# Mutating a nanobody against a DUF2116 Zn-ribbon protein

The target is a DUF2116 family Zn-ribbon domain-containing protein from Bacteroidota.

Target sequence: MKEPIGYCLQCEGPIYVGRSIKKFCNPECKDKYNNAIKIKEQQEINKVDTALRRNRRALKKLYNPKKSDLLFTREELIKAGYEFGFHTHFVITRANRHELTFCYDYGYREVVKDKYQLYPSFSKVQLKDGRIYEIT

Starting nanobody, numbered sequentially rather than by an antibody scheme: QVQLQESGGGLVQAGGSLRLSCAASGSLESMFLVGWYRQAPGKLRELVAAIIGQDDIYYADSVKGRFTISRDNAKNTVYLQMNSLKAEDTAVYYCNAEQNRNPFGTDYWGQGTQVTVSS

Predicted structure:
């Protein structure tokens, strides 16, 4: 009976032909194996992307440009679908160095404990020393 | 431009009271936030009390029930009534006002007034 030179990484079947470094019994098994790796890698990225997009949508929904001074509690942000821990960047104001947290083009500031004011993105920002600053 | 001037600080025995005043050169009623910060030696500046808009009042947990913030719009003055003072209340107290609702608004600060609580 013929001895296998190795075993397929995808189907675990014996490989009888080829060099000893051969990892797959056929091109279909190679494609299945590589596609599964790509799908798993994309699933990890999609988890974070989905959270960031949901957070942006929640902030956009709550933001009212005619009542921009409305304050929200942490609980109200969560009820709107905001998941704390997922943001894209911070913006620091130049005059008073207030820190704002953004998910893309919508963000917030904790004005006092448990009171959040919402903001749209600012078109005039500058990256300096690895931080994002408003220009005006 | 708004200028803020604190007064009413000084030396007081523990358990005593002081009333701080902050007079403004312009309307405080139109401010988004008016408040009092304090800074003790070697510590970070902390928010003590604030009036946000017309209806919201904030107090730090360390002063809740002992301090009262109020505003007299006719006099453009904000007050901090400090009762049952403790040694840990010793600090420089600063008046602060945020003029605009957007984060690019101008903040105004007073020069500060010393409060010292002795045992």
């Amino acid at each position: 009976m013929k001895e296998p030179i190795g075993y397929c990484l995808q189907c675990e079947g014996p490989i009888y032909v080829g060099r000893s470094i051969k990892k797959f019994c056929n091109p279909e098994c190679k494609d299945k194996y590589n596609n599964a790796i790509k799908i798993k890698e994309q699933q990890e990225i999609n988890k974070v992307d989905t959270a960031l997009r949901r957070n942006r949508r929640a902030l956009k929904k709550l933001y009212n440009p005619k009542k921009s001074d409305l304050l929200f509690t942490r609980e109200e942000l969560i009820k709107a679908g905001y998941e704390f821990g997922f943001h894209t960047h911070f913006v620091i104001t130049r005059a008073n160095r207030h820190e704002l947290t953004f998910c893309y083009d919508y963000g917030y500031r904790e004005v006092v404990k448990d009171k959040y004011q919402l903001y749209p993105s600012f078109s005039k920002v500058q990256l300096k020393d690895g931080r994002i600053y408003e220009i005006t | 431009q708004v200028q803020l001037q604190e007064s009413g600080g000084g030396l007081v025995q523990a358990g005593g009271s002081l009333r701080l005043s902050c007079a403004a050169s312009g309307s405080l009623e139109s401010m988004f936030l008016v408040g009092w910060y304090r800074q003790a030696p070697g510590k970070l500046r902390e928010l003590v009390a604030a009036i946000i808009g017309q209806d919201d009042i904030y107090y730090a947990d360390s002063v809740k029930g002992r301090f009262t913030i109020s505003r007299d719009n006719a006099k453009n003055t904000v007050y901090l009534q400090m009762n049952s003072l403790k040694a840990e209340d010793t600090a420089v107290y600063y008046c602060n006002a945020e003029q605009n609702r957007n984060p690019f608004g101008t903040d105004y600060w007073g020069q500060g007034t010393q409060v010292t609580v002795s045992s």

Every structure and outcome here is a computed prediction, not a laboratory measurement.

## Variant 1

Binder Phe32 rests against target Val111 and Gln117, and binder Tyr58 against target Val112 and Lys113. With Phe32Leu and Tyr58Leu, is binding tightened or loosened?

Result: Loosened, by prediction. No reliable binding pose emerges. Leucines may cover this surface less well than aromatic rings.

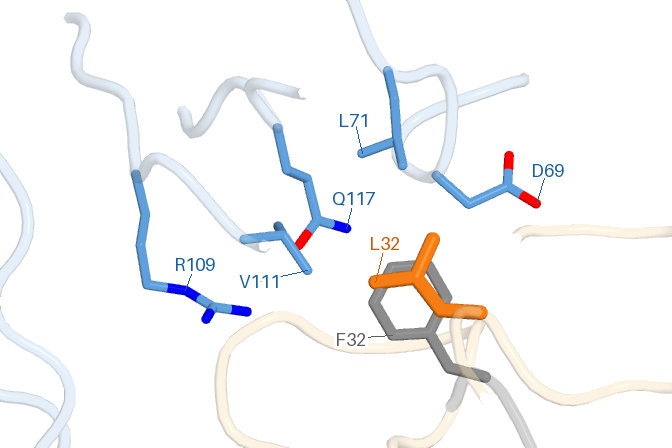
Phe32Leu near target Val111 and Gln117, with the old side chain gray, the new orange and target residues blue. Dashes in these pictures mark polar contacts in a single prediction; the text counts only contacts that most of the models share.

## Variant 2

Binder Asp56 grazes target Leu71 and Lys115, while binder Gly105 makes a backbone hydrogen bond to target Asn96. Might Asp56Glu, Tyr58Phe and Gly105Ser weaken binding?

Result: No; predicted binding is similar, so the starting design stays. Glu56 forms a salt bridge with target Lys115, and Ser105 keeps the backbone bond. Phe58 loses target Lys113 but holds Val112, suggesting the hydroxyl is dispensable.

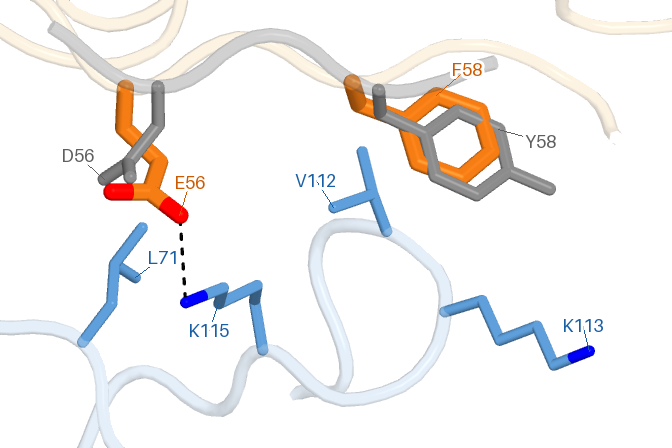
Tyr58Phe and Asp56Glu near target Val112, Lys113 and Lys115.

## Variant 3

In the binder's CDR3 loop, Glu98 pairs with target Arg109, and Phe104 touches target Thr93, Phe122 and Glu134. Should we expect Glu98Asn and Phe104Gln to improve the binder?

Result: No, expect a decline. The pose is uncertain, but losing the charge opposite target Arg109 plausibly contributes.

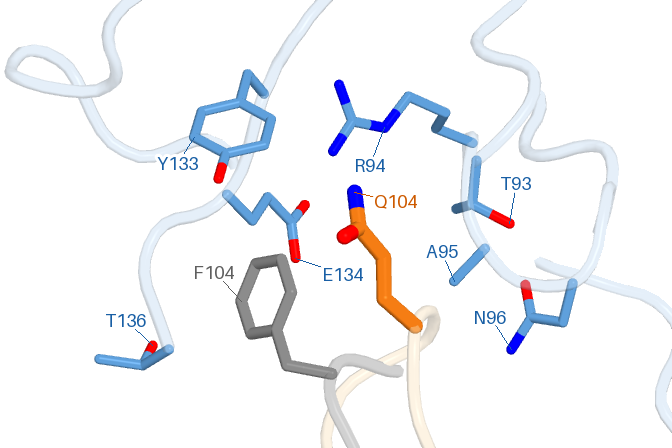
Phe104Gln near target Thr93 and Glu134.

## Variant 4

Binder Pro103 nestles against target Thr93, Leu100 and Tyr119; binder Thr106 has no steady partner. Are Pro103Ile, Phe104Gly and Thr106Ile deleterious?

Result: No, they are predicted to be neutral, and are not kept. Ile103 reaches target Phe122, perhaps compensating for the deleted ring.

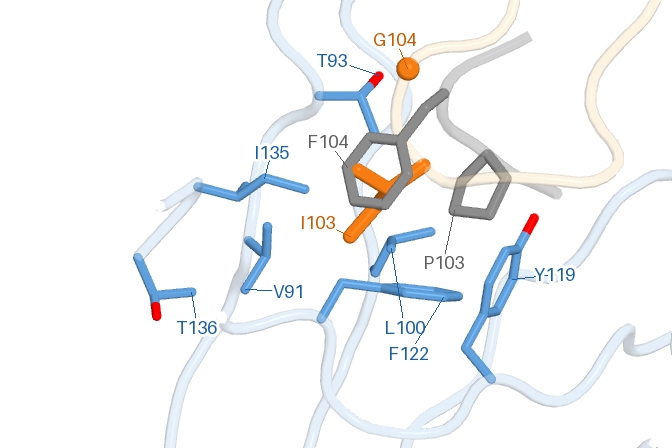
Pro103Ile and Phe104Gly near target Thr93, Tyr119 and Phe122.

## Variant 5

Binder Ile52, in CDR2, contacts target Leu71 and Val112. Does Ile52Pro, with Phe32Tyr and Glu98Thr, improve binding, or is it a liability?

Result: The set is a large predicted liability, with no dependable pose. Proline may distort CDR2, and threonine cannot form a salt bridge with target Arg109.

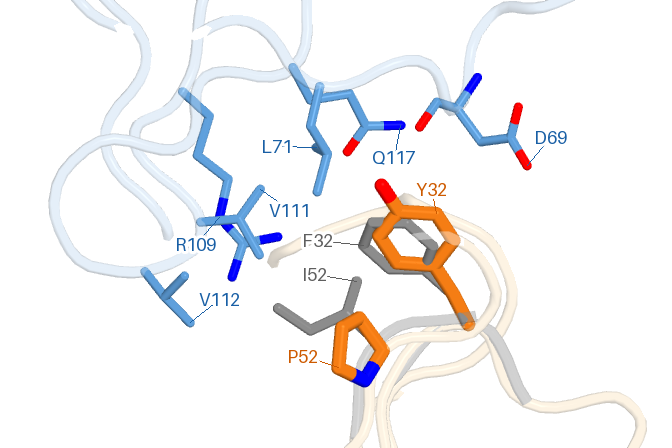
Phe32Tyr and Ile52Pro, laid onto the earlier pose, near target Leu71, Val111 and Val112.

## Variant 6

Binder Tyr58 and Phe104 cover separate patches, around target Val112 and Phe122. With Tyr58Asp and Phe104Leu, is binding tightened or loosened?

Result: Greatly loosened, by prediction. The binder cannot be placed reliably. Aspartate's charge probably suits the nonpolar valine poorly.

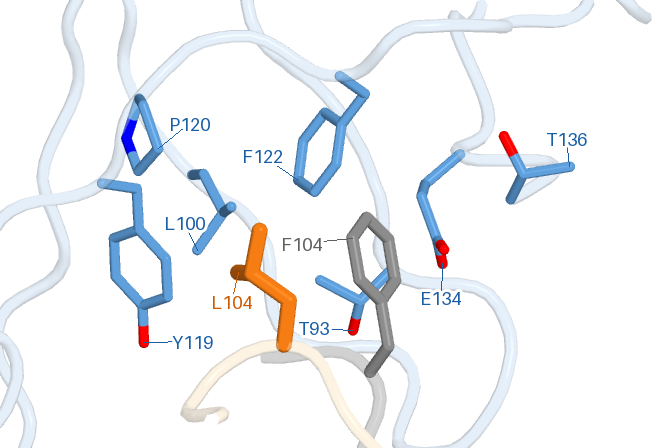
Phe104Leu near target Thr93, Phe122 and Glu134.

## Variant 7

Binder Arg101 forms a salt bridge with target Asp69 and a backbone hydrogen bond to Gln117. In CDR1, beside Phe32, Leu33 brushes target Val111. Might Phe32Trp, Leu33Lys and Arg101Tyr weaken binding?

Result: No; better binding is predicted, making this the best design so far. Trp32 spans target Asp69, Leu71 and Gln117, and Lys33 leans on target Val111. Tyr101 lies against target Ser68, Asp69, Gln117 and Tyr119, hydrogen bonding to the serine and, through its backbone, the tyrosine. Broader packing may outweigh the lost salt bridge.

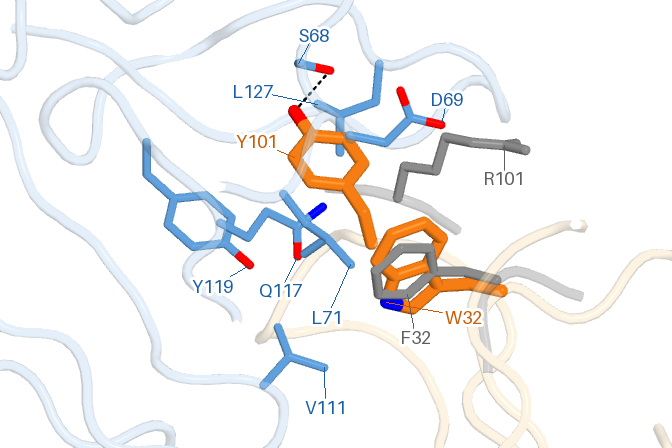
Arg101Tyr and Phe32Trp near target Ser68, Asp69, Leu71 and Tyr119.

## Variant 8

Binder Asp107 touches target Asn96 and hydrogen bonds to His98; binder Asn102 has no steady contact. Should we expect improvement from Tyr101Gln, Asn102Leu and Asp107Gln?

Result: No, expect a decline. Gln101 keeps its hydrogen bonds but packs less widely, while Gln107 bonds to target Asn96 instead of His98. Either loss could matter.

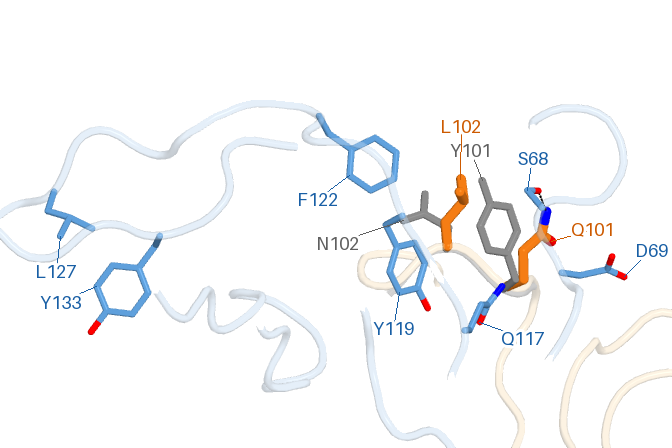
Tyr101Gln and Asn102Leu near target Ser68, Tyr119 and Phe122.

## Variant 9

Neither binder Gly53 nor Asn100 steadily touches the target. Are Gly53Lys and Asn100Met deleterious?

Result: Yes, they are predicted to be. The pose shifts, Lys53 only skims target Asp69, and Met100 finds no partner. Binder Pro103 and Phe104 lose target His98 and Thr93 respectively, so the cost may be indirect.

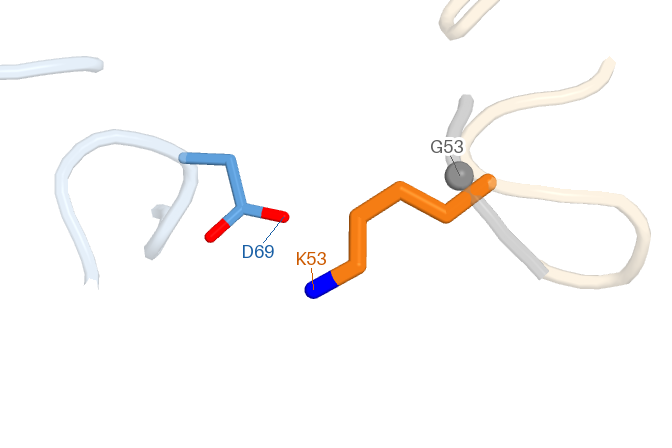
Gly53Lys near target Asp69.

## Variant 10

Binder Lys33, Tyr58 and Tyr101 sit against target Val111, Val112 and the Ser68 region respectively. Do Lys33Ile, Tyr58Asp and Tyr101Leu help or hinder binding?

Result: They are predicted to hinder it severely, leaving no credible pose. Removing two aromatic rings is a likely cause.

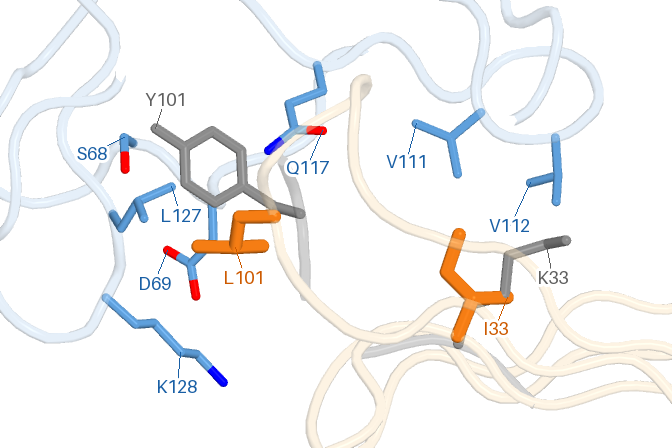
Tyr101Leu and Lys33Ile near target Ser68, Asp69 and Val111.

## Variant 11

Binder Pro103 now touches target His98, Leu100 and Tyr119, and binder Asp107 bonds to that histidine. With Pro103Tyr and Asp107Gln, is binding tightened or loosened?

Result: Sharply loosened, by prediction. Tyr103 actually gains contacts, including target Phe122 and Val125. Gln107 again loses target His98, but the contacts do not explain so large a drop.

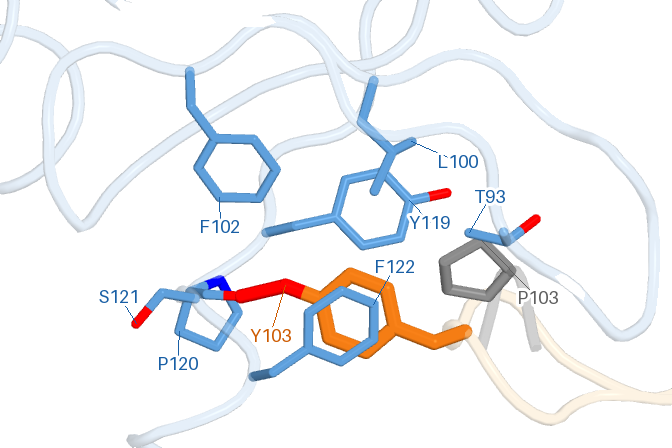
Pro103Tyr near target Leu100, Tyr119 and Phe122.

## Variant 12

Binder Gly53 and Asn102 lack steady partners, while Gly105 bonds through its backbone to target Asn96. Might Gly53Lys, Asn102Gly and Gly105Ser weaken binding?

Result: No; better binding is expected, and all three carry forward. In a shifted pose, Lys53 forms a salt bridge with target Asp69. Binder Tyr101 moves to target Ile132, and binder Pro103 gains a backbone bond to target Gln117. Since Gly53Lys also appears in variant 9, its value probably depends on context, perhaps on flexibility from Gly102.

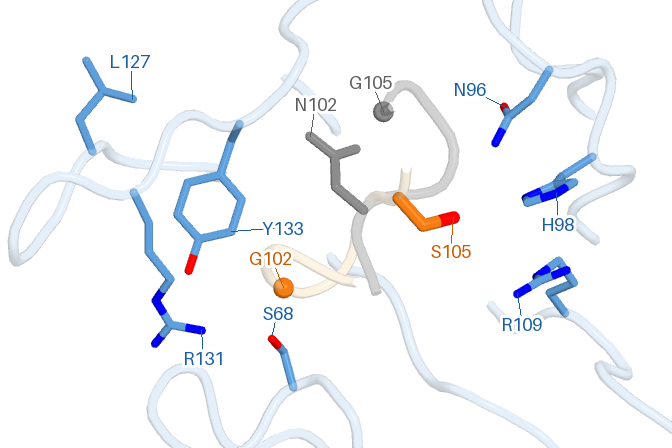
Gly105Ser and Asn102Gly near target Ser68, Asn96 and His98.

## Variant 13

Binder Ile52 and Tyr58 share target Val112, while binder Tyr101 meets target Ile132. Should we expect improvement from Ile52Leu, Tyr58Lys and Tyr101Pro?

Result: No, expect a steep decline, with no trustworthy pose. Lys58 may repel target Lys113, and proline may constrain CDR3.

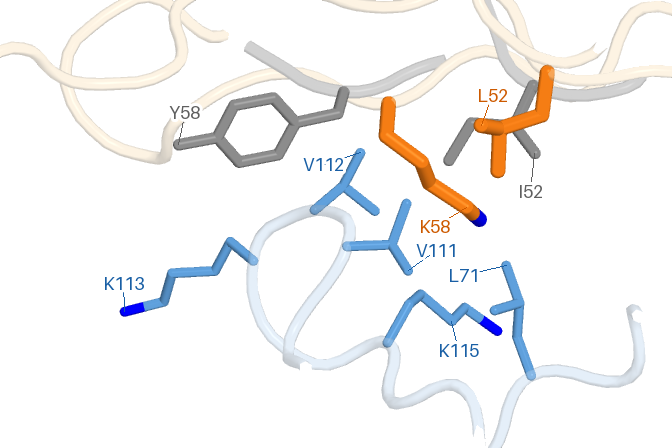
Tyr58Lys and Ile52Leu near target Leu71, Val112 and Lys113.

## Variant 14

Binder Asn100 grazes target Asp69 and Gln117; binder Phe104 contacts target Tyr119, Phe122 and Val125. Are Asn100Asp, Tyr101Phe and Phe104Tyr deleterious?

Result: Yes, by prediction. The pose shifts, Tyr104 largely leaves its hydrophobic patch, and binder Lys33 approaches target Arg109. Lost packing and charge repulsion may both contribute.

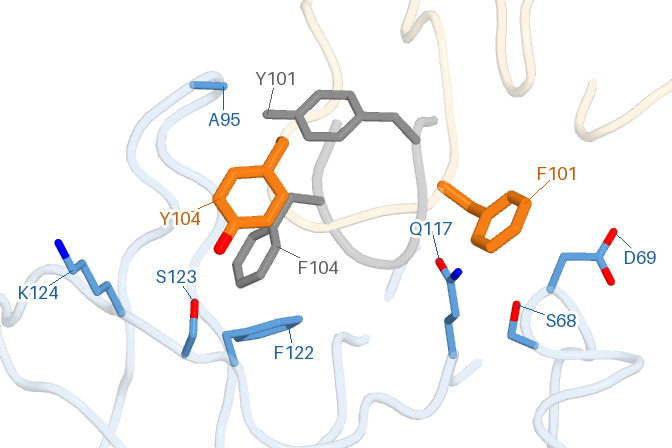
Phe104Tyr and Tyr101Phe near target Ser68, Asp69 and Phe122, with the old binder laid onto the new pose.

## Variant 15

Binder Trp32 covers target Asp69, Leu71, Val111 and Gln117; binder Asp107 bonds to target Asn96 and His98. Do Trp32His, Asn100Asp and Asp107Asn improve binding, or are they a liability?

Result: They are a major predicted liability, and the pose is unresolved. Histidine may be too polar here, and Asp100 could repel target Asp69.

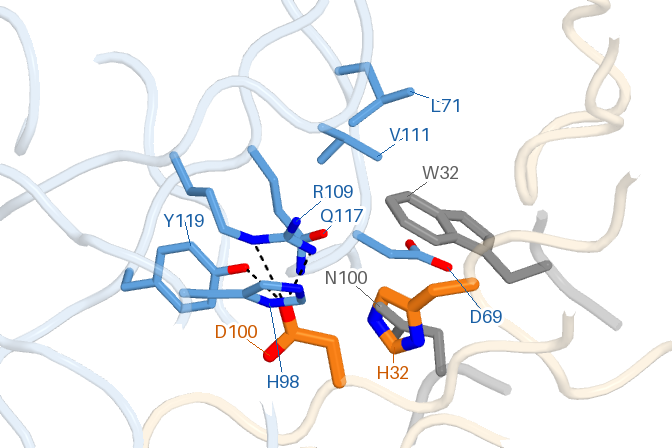
Trp32His and Asn100Asp near target Asp69, Leu71 and Gln117.

## Variant 16

Binder Asp56 now pairs with target Lys115, while binder Lys33 and Tyr58 touch target Val111 and Val112. With Lys33Arg, Asp56Ala and Tyr58Leu, is binding tightened or loosened?

Result: Much loosened, by prediction, with no convincing pose. The missing ring at binder position 58 is a recurring suspect.

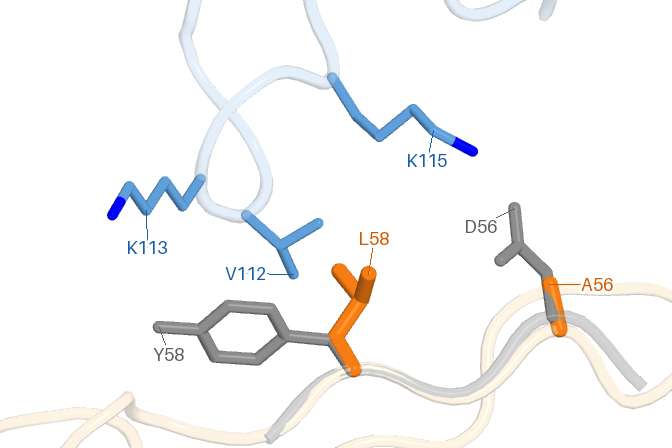
Tyr58Leu and Asp56Ala, laid onto the earlier pose, near target Val112, Lys113 and Lys115.

## Variant 17

Binder Ser105 bonds through its backbone to target Asn96, and binder Asp56 retains its salt bridge. Might Asp56Ile and Ser105Thr weaken binding?

Result: No; predicted binding is similar, and neither is kept. Ile56 gives up the bridge to target Lys115, while Thr105 adds a hydrogen bond to target Asn96. The bridge may be minor, or its loss offset.

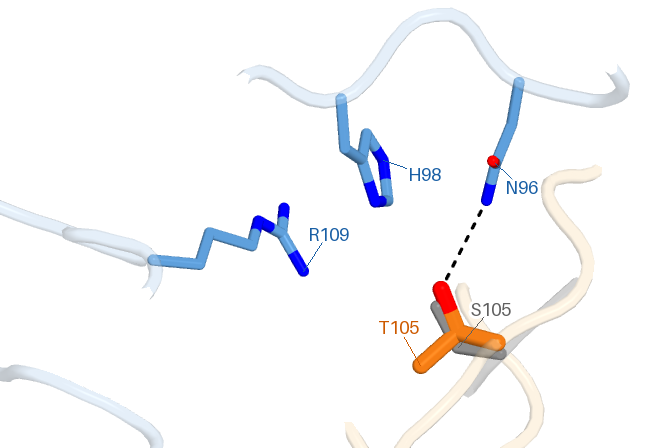
Ser105Thr near target Asn96, His98 and Arg109.

## Variant 18

Binder Trp32 still covers the patch around target Leu71; binder Pro103 touches target Ser68 and Tyr119 and bonds to Gln117. Should we expect improvement from Trp32Phe and Pro103Ile?

Result: Yes, improvement is expected, and both are kept. Phe32 retains target Asp69, Leu71 and Val111. Ile103 settles against target Phe122, Val125 and Ile132, as binder Phe104 leaves target Tyr119 and Phe122. A branched hydrocarbon plausibly suits this nonpolar cluster, though the neutral variant 4 suggests context matters.

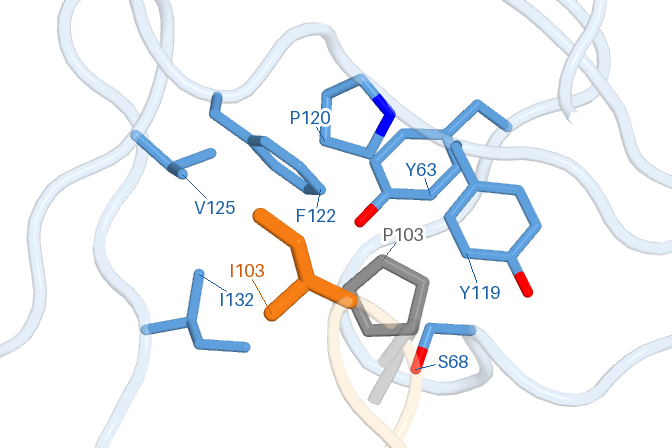
Pro103Ile near target Phe122, Val125 and Ile132.

## What this target wants

Variant 18 is the best overall, predicted to bind far better than the start, with moderate confidence in its interface.

Final sequence: QVQLQESGGGLVQAGGSLRLSCAASGSLESMFKVGWYRQAPGKLRELVAAIIKQDDIYYADSVKGRFTISRDNAKNTVYLQMNSLKAEDTAVYYCNAEQNYGIFSTDYWGQGTQVTVSS

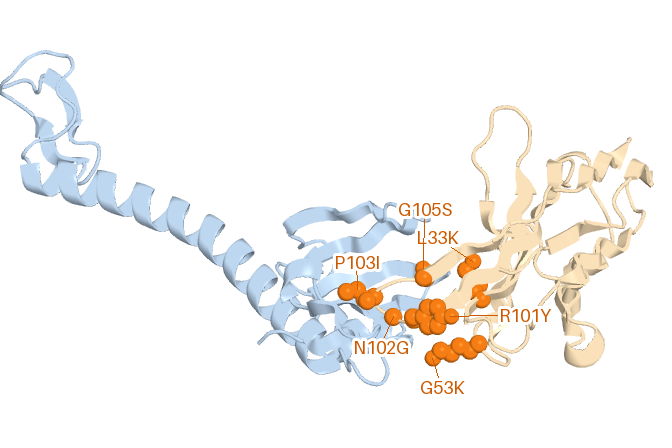
The final complex, with the target pale blue, the binder pale orange and side chains changed from the start as orange spheres.

Mutations always come in groups here, so individual preferences are inferences. The predictions favor nonpolar packing in three places: binder Phe32 or Trp32 on target Leu71 and Val111; binder Leu47, Ile52 and an aromatic residue 58 on target Val112; and binder Ile103, helped by Phe104, at the target's Phe122, Val125 and Ile132 cluster.

They also favor complementary charges: binder Lys53, Asp61 and Glu98 opposite target Asp69, Lys113 and Arg109 respectively. A small binder residue 105 and Asp107 supply hydrogen bonds around target Asn96 and His98. Binder position 56 appears more forgiving.

The predictions disfavor combinations that remove the binder's ring at 58, neutralize 98 or 107, or introduce proline at 52 or 101, aspartate at 100 or tyrosine at 103.